The target was a Crp/Fnr family transcriptional regulator from Pseudomonadota. The binding site lay on its helices, where hydrophobic side chains sat among polar and charged ones.

Target sequence: MKDWEKRMLAAARDLEEGERETVIGFAEYLGQRGEKEERPTPEPVDIPRPEKESVVKAIRRLSATYPMLDKAKMLDETSQLMAEHTLQGREADSVIDELETVFYRHYERNFGTAGEDGE

The binder was a nanobody (VHH) of 121 residues.

Starting sequence: EVQLVESGGGLVQPGGSLRLSCAASGFTGIVLYKAWYRQAPGKGRELVAGIFLVGRTEYADSVKGRFTISRDNAKNTLYLQMNSLRPEDTAVYYCAALTIDPRRGQFYGHWGQGTLVTVSS

The two are predicted to dock like this:
């Protein structure tokens, strides 16, 4: 059994049934997207940034702007930025600016002129 | 209700070691990130070490090579092994966690009460 499998089982051992099903559902959601991802339109959707928004609303907006992106591949980066905002008090506008850069970079890496056909 | 309870702080000489523990309970949703932060007198709170959902770790430059974050998910406990301690490591150390409620898409931050580490001759 691989190390990560042992850790997953250990983490789940003391969970109640509902908690266990939530963890399993989230893992299945992330894995299904990697296997069953539709071929979305490669262009970003034009959704204007509001003058004022929360970081949570910004993540939703950016997810809608870039529906072709794989959320599982971005989870660590978005979690890091959310931790900086939620735990360290980093200002919302600064975090949102960086979230936009993160989403755009992933889009360019995966769907830009260099990344799609040769890979 | 979410509770994070730190322990293991104390007085130690420079060059010594301590191991901090954080016992966690009451989480709802998914825990995306757990971390140790510290706050020295008169300074802001700073990240010391963090561990992400699937195990990637990060460290402040000032503690790399000396501190190791780890977790025991069966005991729902986060650890910080602190070696080669310096007077500059003197601070209150806090356990923190970031959770997400996937139904609402809401992130929540959780903090412990802190444990004091004093590094002095």
């Amino acid at each position: 059994m691989k190390d990560w499998e042992k850790r997953m089982l250990a983490a789940a051992r003391d969970l109640e049934e509902g908690e266990r099903e939530t963890v399993i559902g989230f893992a299945e959601y992330l894995g299904q997207r990697g296997e069953k991802e539709e071929r979305p339109t490669p262009e970003p959707v034009d959704i204007p940034r509001p003058e004022k928004e929360s970081v949570v609303k910004a993540i939703r907006r950016l997810s809608a702007t870039y529906p072709m992106l794989d959320k599982a591949k971005m989870l660590d980066e978005t979690s890091q930025l959310m931790a900086e905002h939620t735990l360290q008090g980093r200002e919302a506008d600064s975090v949102i600016d960086e979230l936009e850069t993160v989403f755009y970079r992933h889009y360019e890496r995966n769907f830009g002129t260099a990344g799609e056909d040769g890979e | 209700e979410v509770q994070l309870v730190e322990s293991g702080g104390g007085l130690v000489q420079p060059g010594g070691s301590l191991r901090l523990s954080c016992a966690a309970s009451g989480f709802t949703g998914i825990v995306l990130y757990k971390a140790w932060y510290r706050q020295a007198p008169g300074k802001g709170r700073e990240l010391v070490a963090g561990i992400f959902l699937v195990g990637r770790t990060e460290y402040a430059d000032s503690v790399k090579g000396r501190f190791t974050i780890s977790r025991d998910n069966a005991k729902n406990t986060l650890y910080l092994q602190m070696n080669s301690l310096r007077p500059e490591d003197t601070a209150v150390y806090y356990c923190a966690a970031l959770t997400i409620d996937p139904r609402r898409g809401q992130f929540y931050g959780h903090w412990g009460q802190g444990t004091l580490v004093t590094v002095s001759s």

All structures and binding outcomes here were computed, and none came from an assay. Numbering is sequential along each chain and follows no antibody scheme.

In the starting model, the binder's three variable loops, CDR1 to CDR3, all met the target's helical stretch from L75 to Q88, as did part of its framework. CDR1 also reached target F26, and CDR3 reached target R60. Each design made one substitution in the reference, meaning the best binder up to that point, and was compared with it.

## Design 1: I100F

The I100F variant was predicted to bind the target better than the starting binder. In CDR3, isoleucine had made no consistent contact, whereas phenylalanine lay against target F26 and Y29. The larger ring probably reached an aromatic patch that isoleucine could not. Elsewhere, binder F107 gained target V56, binder L32 left target L75, and binder R104 lost its backbone hydrogen bond to target R60. This design became the reference.

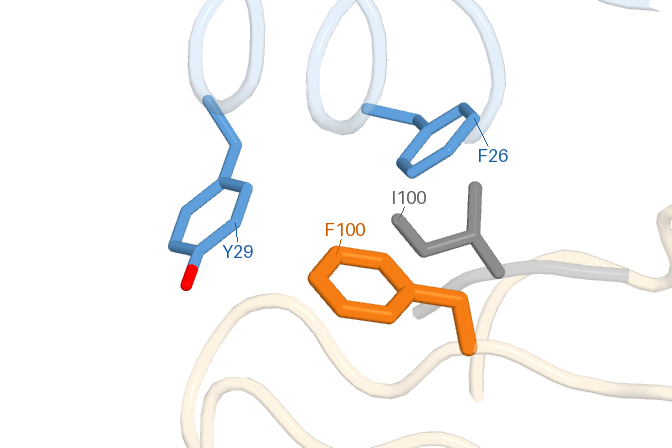
I100F beside target F26 and Y29, with the old side chain in gray, the new one in orange and target residues in blue. Dashes in these pictures mark polar contacts in a single prediction; some don't hold up in repeat predictions, and the text doesn't count them.

## Design 2: F52N

Once F52N was introduced, the predicted interaction weakened greatly. The CDR2 phenylalanine had rested across target D76, S79 and Q80, but the variant could not be placed reliably, so its contacts were unknown. Even polar helix residues offer carbon surface, which a small amide probably covered poorly. The reference was kept.

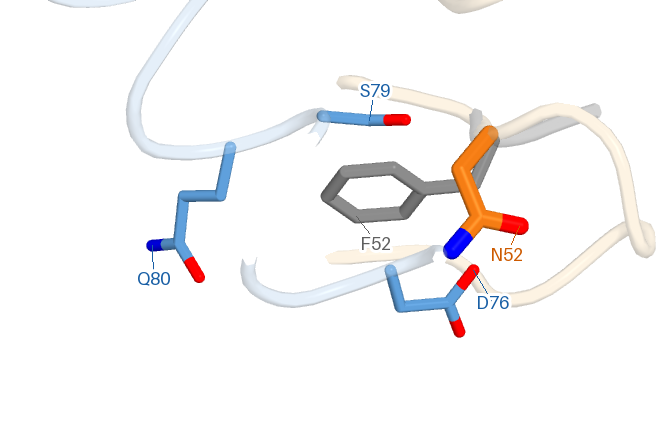
F52N, overlaid on the reference's pose, with target D76, S79 and Q80.

## Design 3: F107Y

In the modelled complex, F107Y was a strongly affinity-enhancing change. This CDR3 ring stayed against target V56, I59 and M82 but gave up target F26. Binder L32 returned to target L75, and binder G105 gained a backbone hydrogen bond to target R60. The added hydroxyl had no evident hydrogen-bond partner, so the size of the gain was not fully explained, though the loop may have settled more favorably. F107Y joined I100F in the reference.

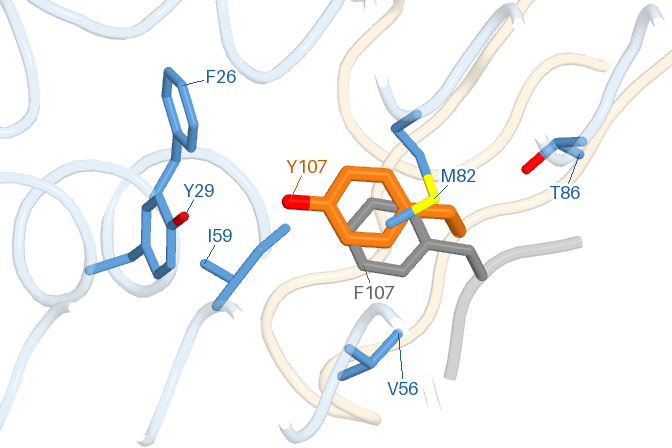
F107Y with target F26, Y29, V56, I59, M82 and T86.

## Design 4: Q106E

The computed effect of Q106E on binding was neutral. Glutamine and glutamate alike only grazed target V56 from CDR3, and the new charge found no partner. The substitution was not retained.

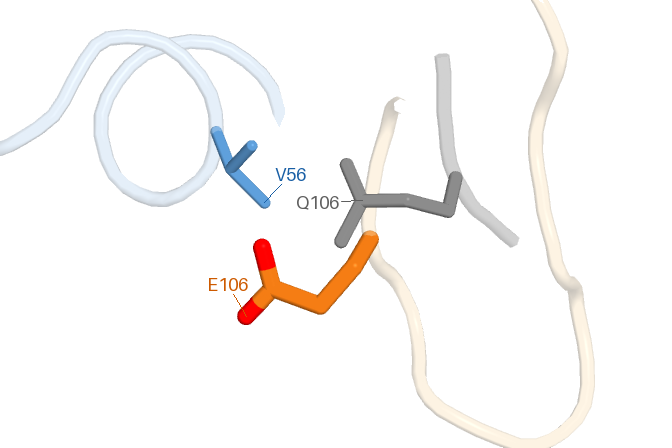
Q106E near target V56.

## Design 5: V54S

The prediction classed V54S as affinity-enhancing. Valine in CDR2 had merely brushed target D76, whereas serine formed a hydrogen bond to it. A small hydroxyl donor suits a carboxylate better than a branched hydrocarbon does, which plausibly explained the gain. A salt bridge also appeared between binder R103 and target E21. V54S was carried into the reference.

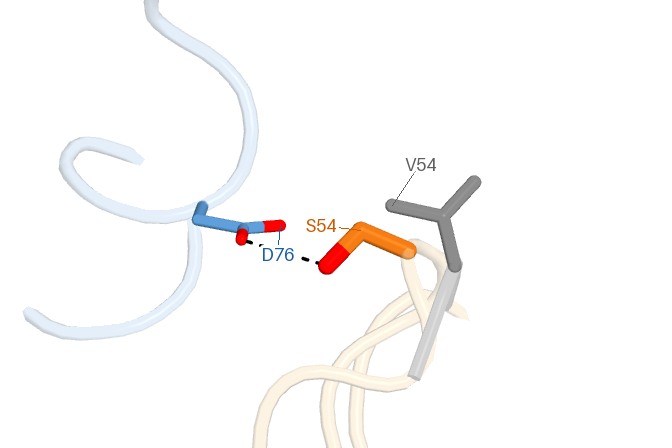
V54S beside target D76.

## Design 6: G29S

The G29S variant was expected to bind about as well as the reference. Either residue at this CDR1 position made only glancing contact with target T22. Binder T28 gained a backbone hydrogen bond to that threonine without evident benefit, and the reference stood.

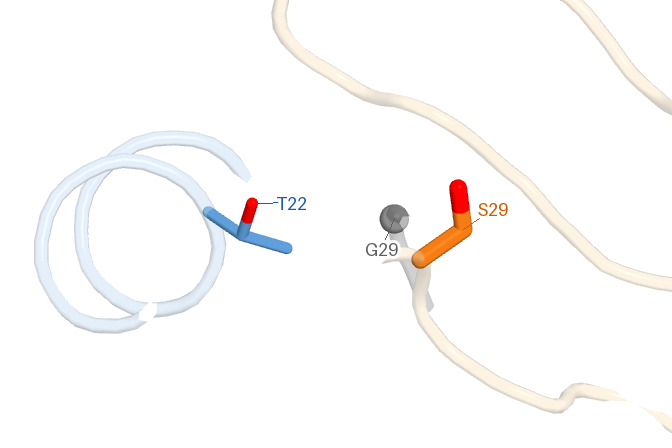
G29S near target T22.

## Design 7: G105A

With G105A in place, the modelled binding strength persisted essentially unaltered. The backbone hydrogen bond from this CDR3 glycine to target R60 gave way to faint contact with target V56 and R60, suggesting that the bond was dispensable. Glycine was kept.

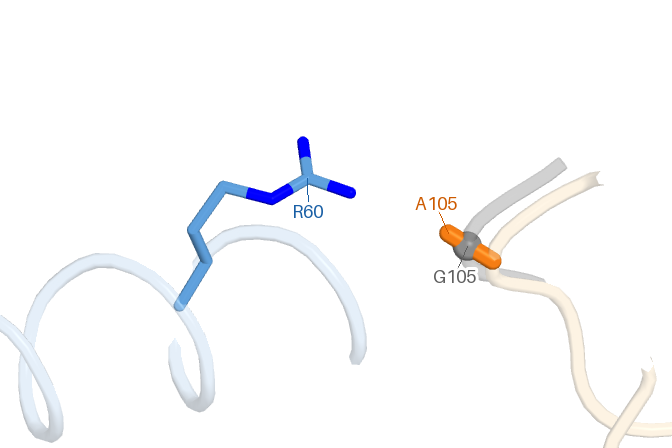
G105A beside target R60.

## Design 8: G105E

For the computed complex, G105E was an affinity-neutral change. In place of glycine's backbone hydrogen bond, glutamate leaned on target Y29 and formed salt bridges with target R33 and R60. Surface ion pairs often do little more than repay the cost of shedding water and immobilizing side chains, as may have happened here. The reference was unchanged.

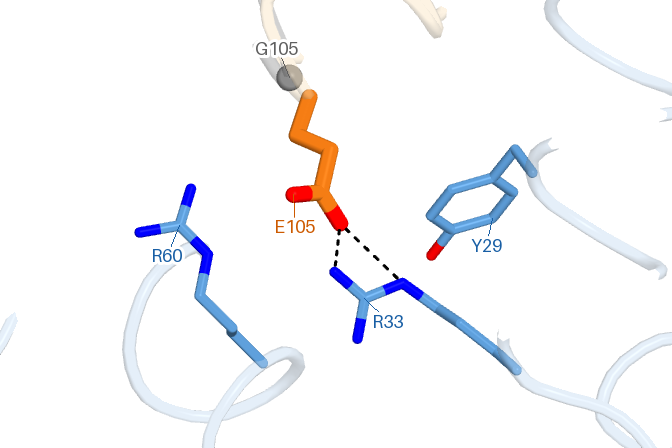
G105E with target Y29, R33 and R60.

## Design 9: F52Y

The predicted effect of F52Y was neutral. Tyrosine covered target D76, S79 and Q80 as phenylalanine had, although binder E58 lost its hydrogen bond to target Q80. Preserving the ring was apparently sufficient at this CDR2 position. The reference kept phenylalanine.

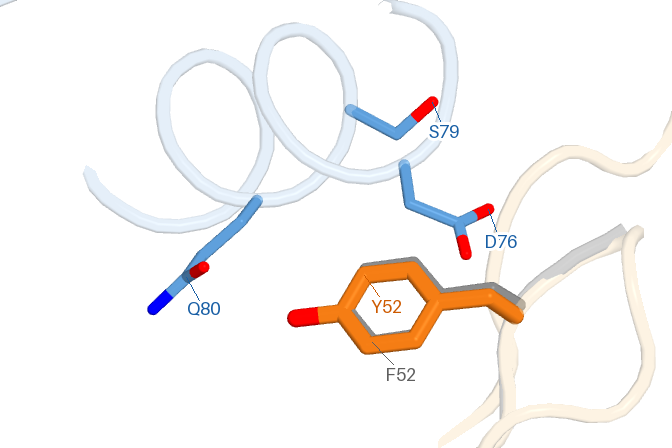
F52Y with target D76, S79 and Q80.

## Design 10: L53S

L53S fell into the affinity-neutral class by prediction. The CDR2 leucine had lain against target F26, while serine only skimmed target L75 and D76. That hydrophobic contact therefore seemed to contribute little on balance. The substitution was set aside.

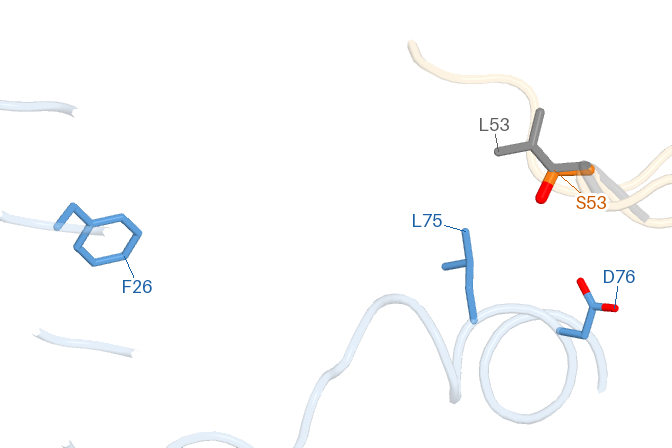
L53S with target F26, L75 and D76.

## Design 11: Y33R

The Y33R variant was predicted to bind worse. Tyrosine in CDR1 had covered target A83 and L87, whereas arginine made only marginal contact with target S79, Q80 and A83. Binder F52 also came away from target S79. A flexible, charged chain was probably a poor replacement for a ring on this nonpolar patch. Tyrosine stayed.

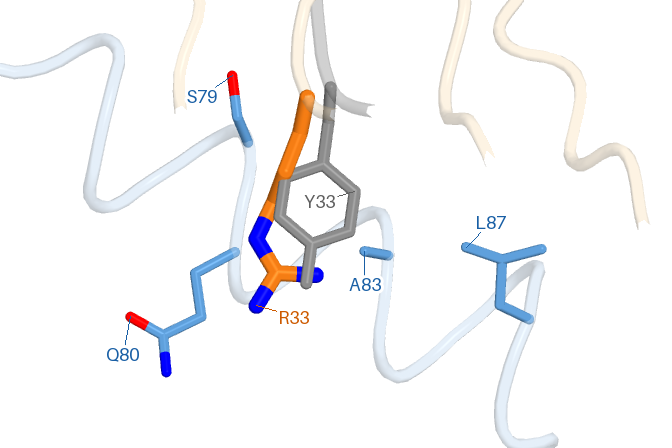
Y33R with target S79, Q80, A83 and L87.

## Design 12: P102G

After P102G was introduced, the computed interaction remained about as strong. Proline in CDR3 had sat on target G25 and F26, while glycine scarcely reached target E28. Binder I30 traded target T22 for G25, binder L53 gained target L75, and binder F100 gained target Q32, but binder R103 lost its salt bridge to target E21. These shifts may have cancelled out. The reference was retained.

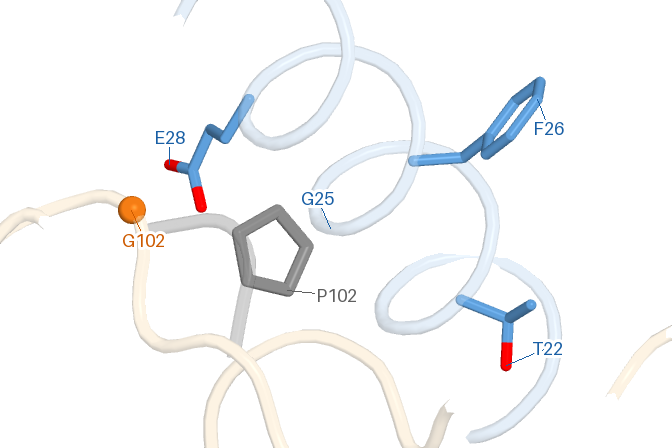
P102G with target T22, G25, F26 and E28.

## Design 13: F52L

In the modelled complex, F52L was an affinity-neutral change. Leucine kept the contacts with target D76 and Q80 while losing target S79. This suggested that the position needed hydrophobic bulk, though not necessarily a ring. The substitution was not carried forward.

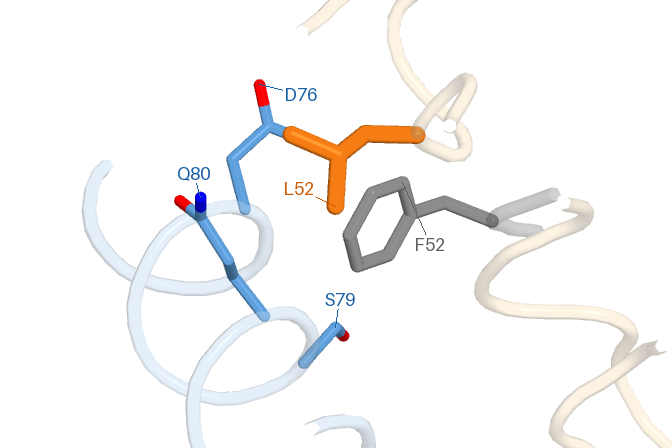
F52L with target D76, S79 and Q80.

## Design 14: F52R

The effect of F52R on predicted binding was detrimental. Like leucine, arginine touched target D76 and Q80 and lost S79, and it formed no salt bridge with the aspartate. Binder L32 gained target S79, binder Y33 gained target Q80, and binder S54 gained a backbone hydrogen bond to target D76. Contacts alone thus did not explain the decline, which may have reflected the cost of partly burying a charge. The reference stood.

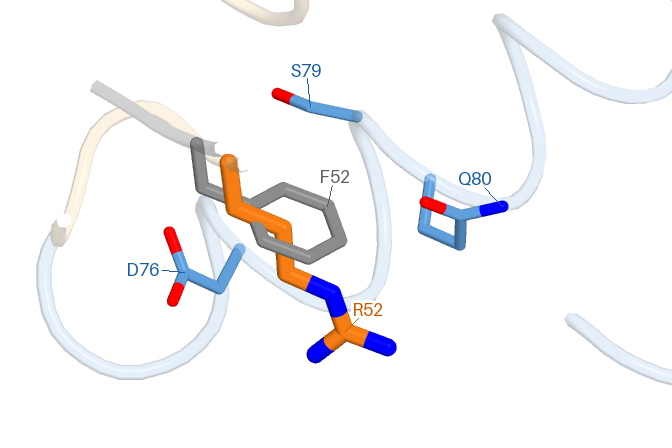
F52R with target D76, S79 and Q80.

## Design 15: F100G

The prediction classed F100G as affinity-reducing. The CDR3 ring had rested on target Y29, and glycine made no lasting contact. Binder P102 exchanged target G25 for L75, and binder R103 gave up its salt bridge with target E21 to lie on target Y29. Binder R104 gained a backbone hydrogen bond to target R60, while binder Y107 lost target V56. The ring probably both anchored and organized the loop, and it was kept.

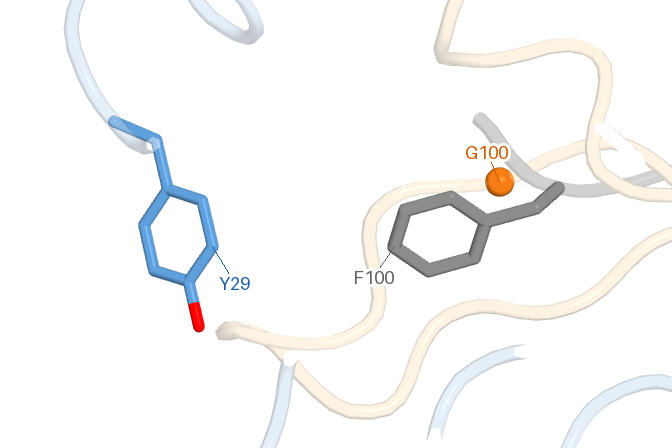
F100G beside target Y29.

## Design 16: R104K

The R104K variant was expected to bind about equally well. Both positively charged side chains only grazed target R60 from CDR3, so there was probably little to gain or lose. Arginine remained in the reference.

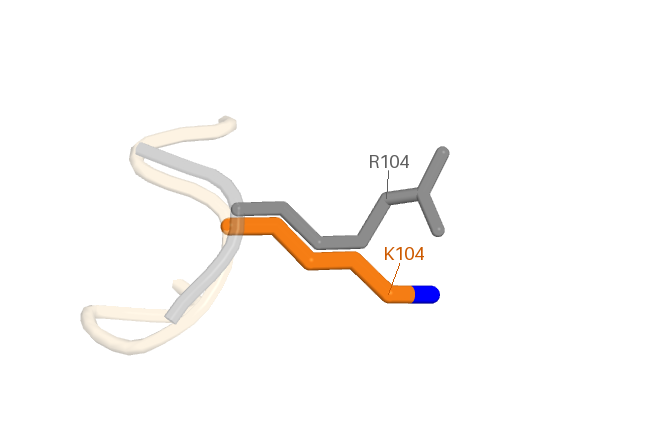
R104K, with no target residue near enough to be drawn.

## Design 17: L32E

Once L32E was introduced, the predicted binding strength stayed much the same. Leucine in CDR1 had nestled against target F26 and L75, while glutamate instead formed a hydrogen bond to target S79. Binder R103 lost its salt bridge to target E21, and binder Y107 lost target I59. The new bond may have offset these losses. Leucine was kept.

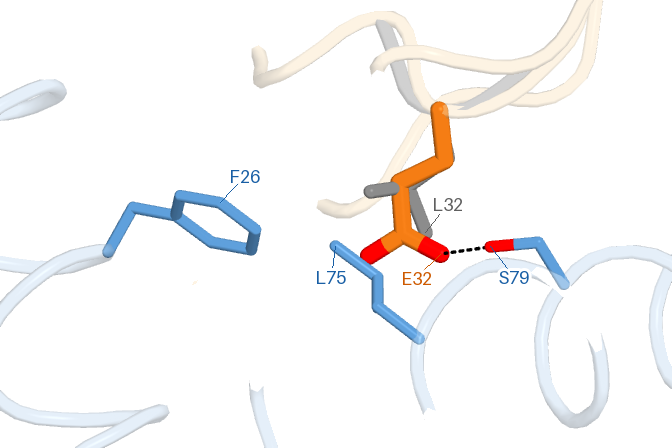
L32E with target F26, L75 and S79.

## Design 18: R103K

For the computed complex, R103K was an affinity-neutral change. Arginine in CDR3 had formed a salt bridge with target E21, whereas lysine simply lay against it, suggesting that the ion pair added little. The reference was unchanged.

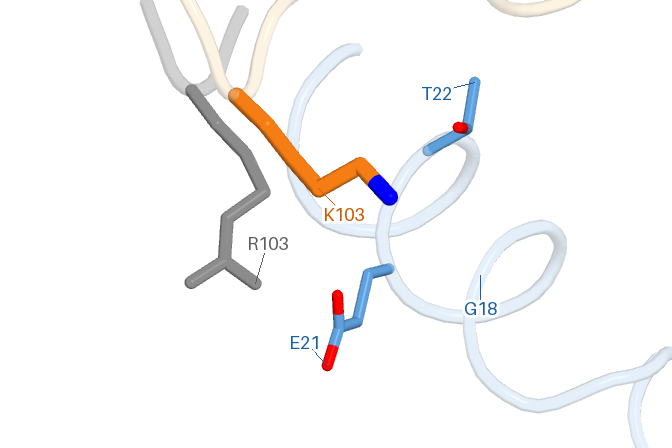
R103K with target G18, E21 and T22.

## The best design

The best of the series was design 5, carrying I100F, F107Y and V54S. It was predicted to bind far better than the starting binder, and its interface was modelled with confidence.

Final sequence: EVQLVESGGGLVQPGGSLRLSCAASGFTGIVLYKAWYRQAPGKGRELVAGIFLSGRTEYADSVKGRFTISRDNAKNTLYLQMNSLRPEDTAVYYCAALTFDPRRGQYYGHWGQGTLVTVSS

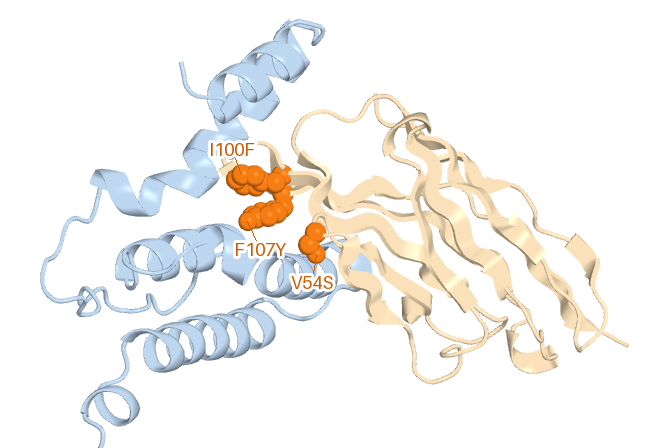
The final complex, with the target in pale blue, the binder in pale orange and the side chains changed by V54S, I100F and F107Y as orange spheres.

## What this target wanted from a binder

The predictions favored aromatic anchors in CDR3: tyrosine at binder position 107 against target V56, I59 and M82, and phenylalanine at 100 against target Y29. Along the target's L75 to Q88 stretch, they favored tyrosine at binder position 33 over A83 and L87, a bulky, largely hydrophobic residue at 52 (phenylalanine, tyrosine or leucine), and a small hydrogen-bond donor at 54 facing D76. Binder Y37, A96, L98 and W111 also lay against this stretch, while binder R56 and E58 paired with target D76 and Q80, but none of these was varied.

Binder positions 29, 32, 53 and 102 to 106 tolerated the substitutions tried, and extra salt bridges from position 105 brought no predicted gain. The predictions argued against arginine at 33 or 52, against isoleucine or glycine in place of the ring at 100, and most strongly against asparagine at 52.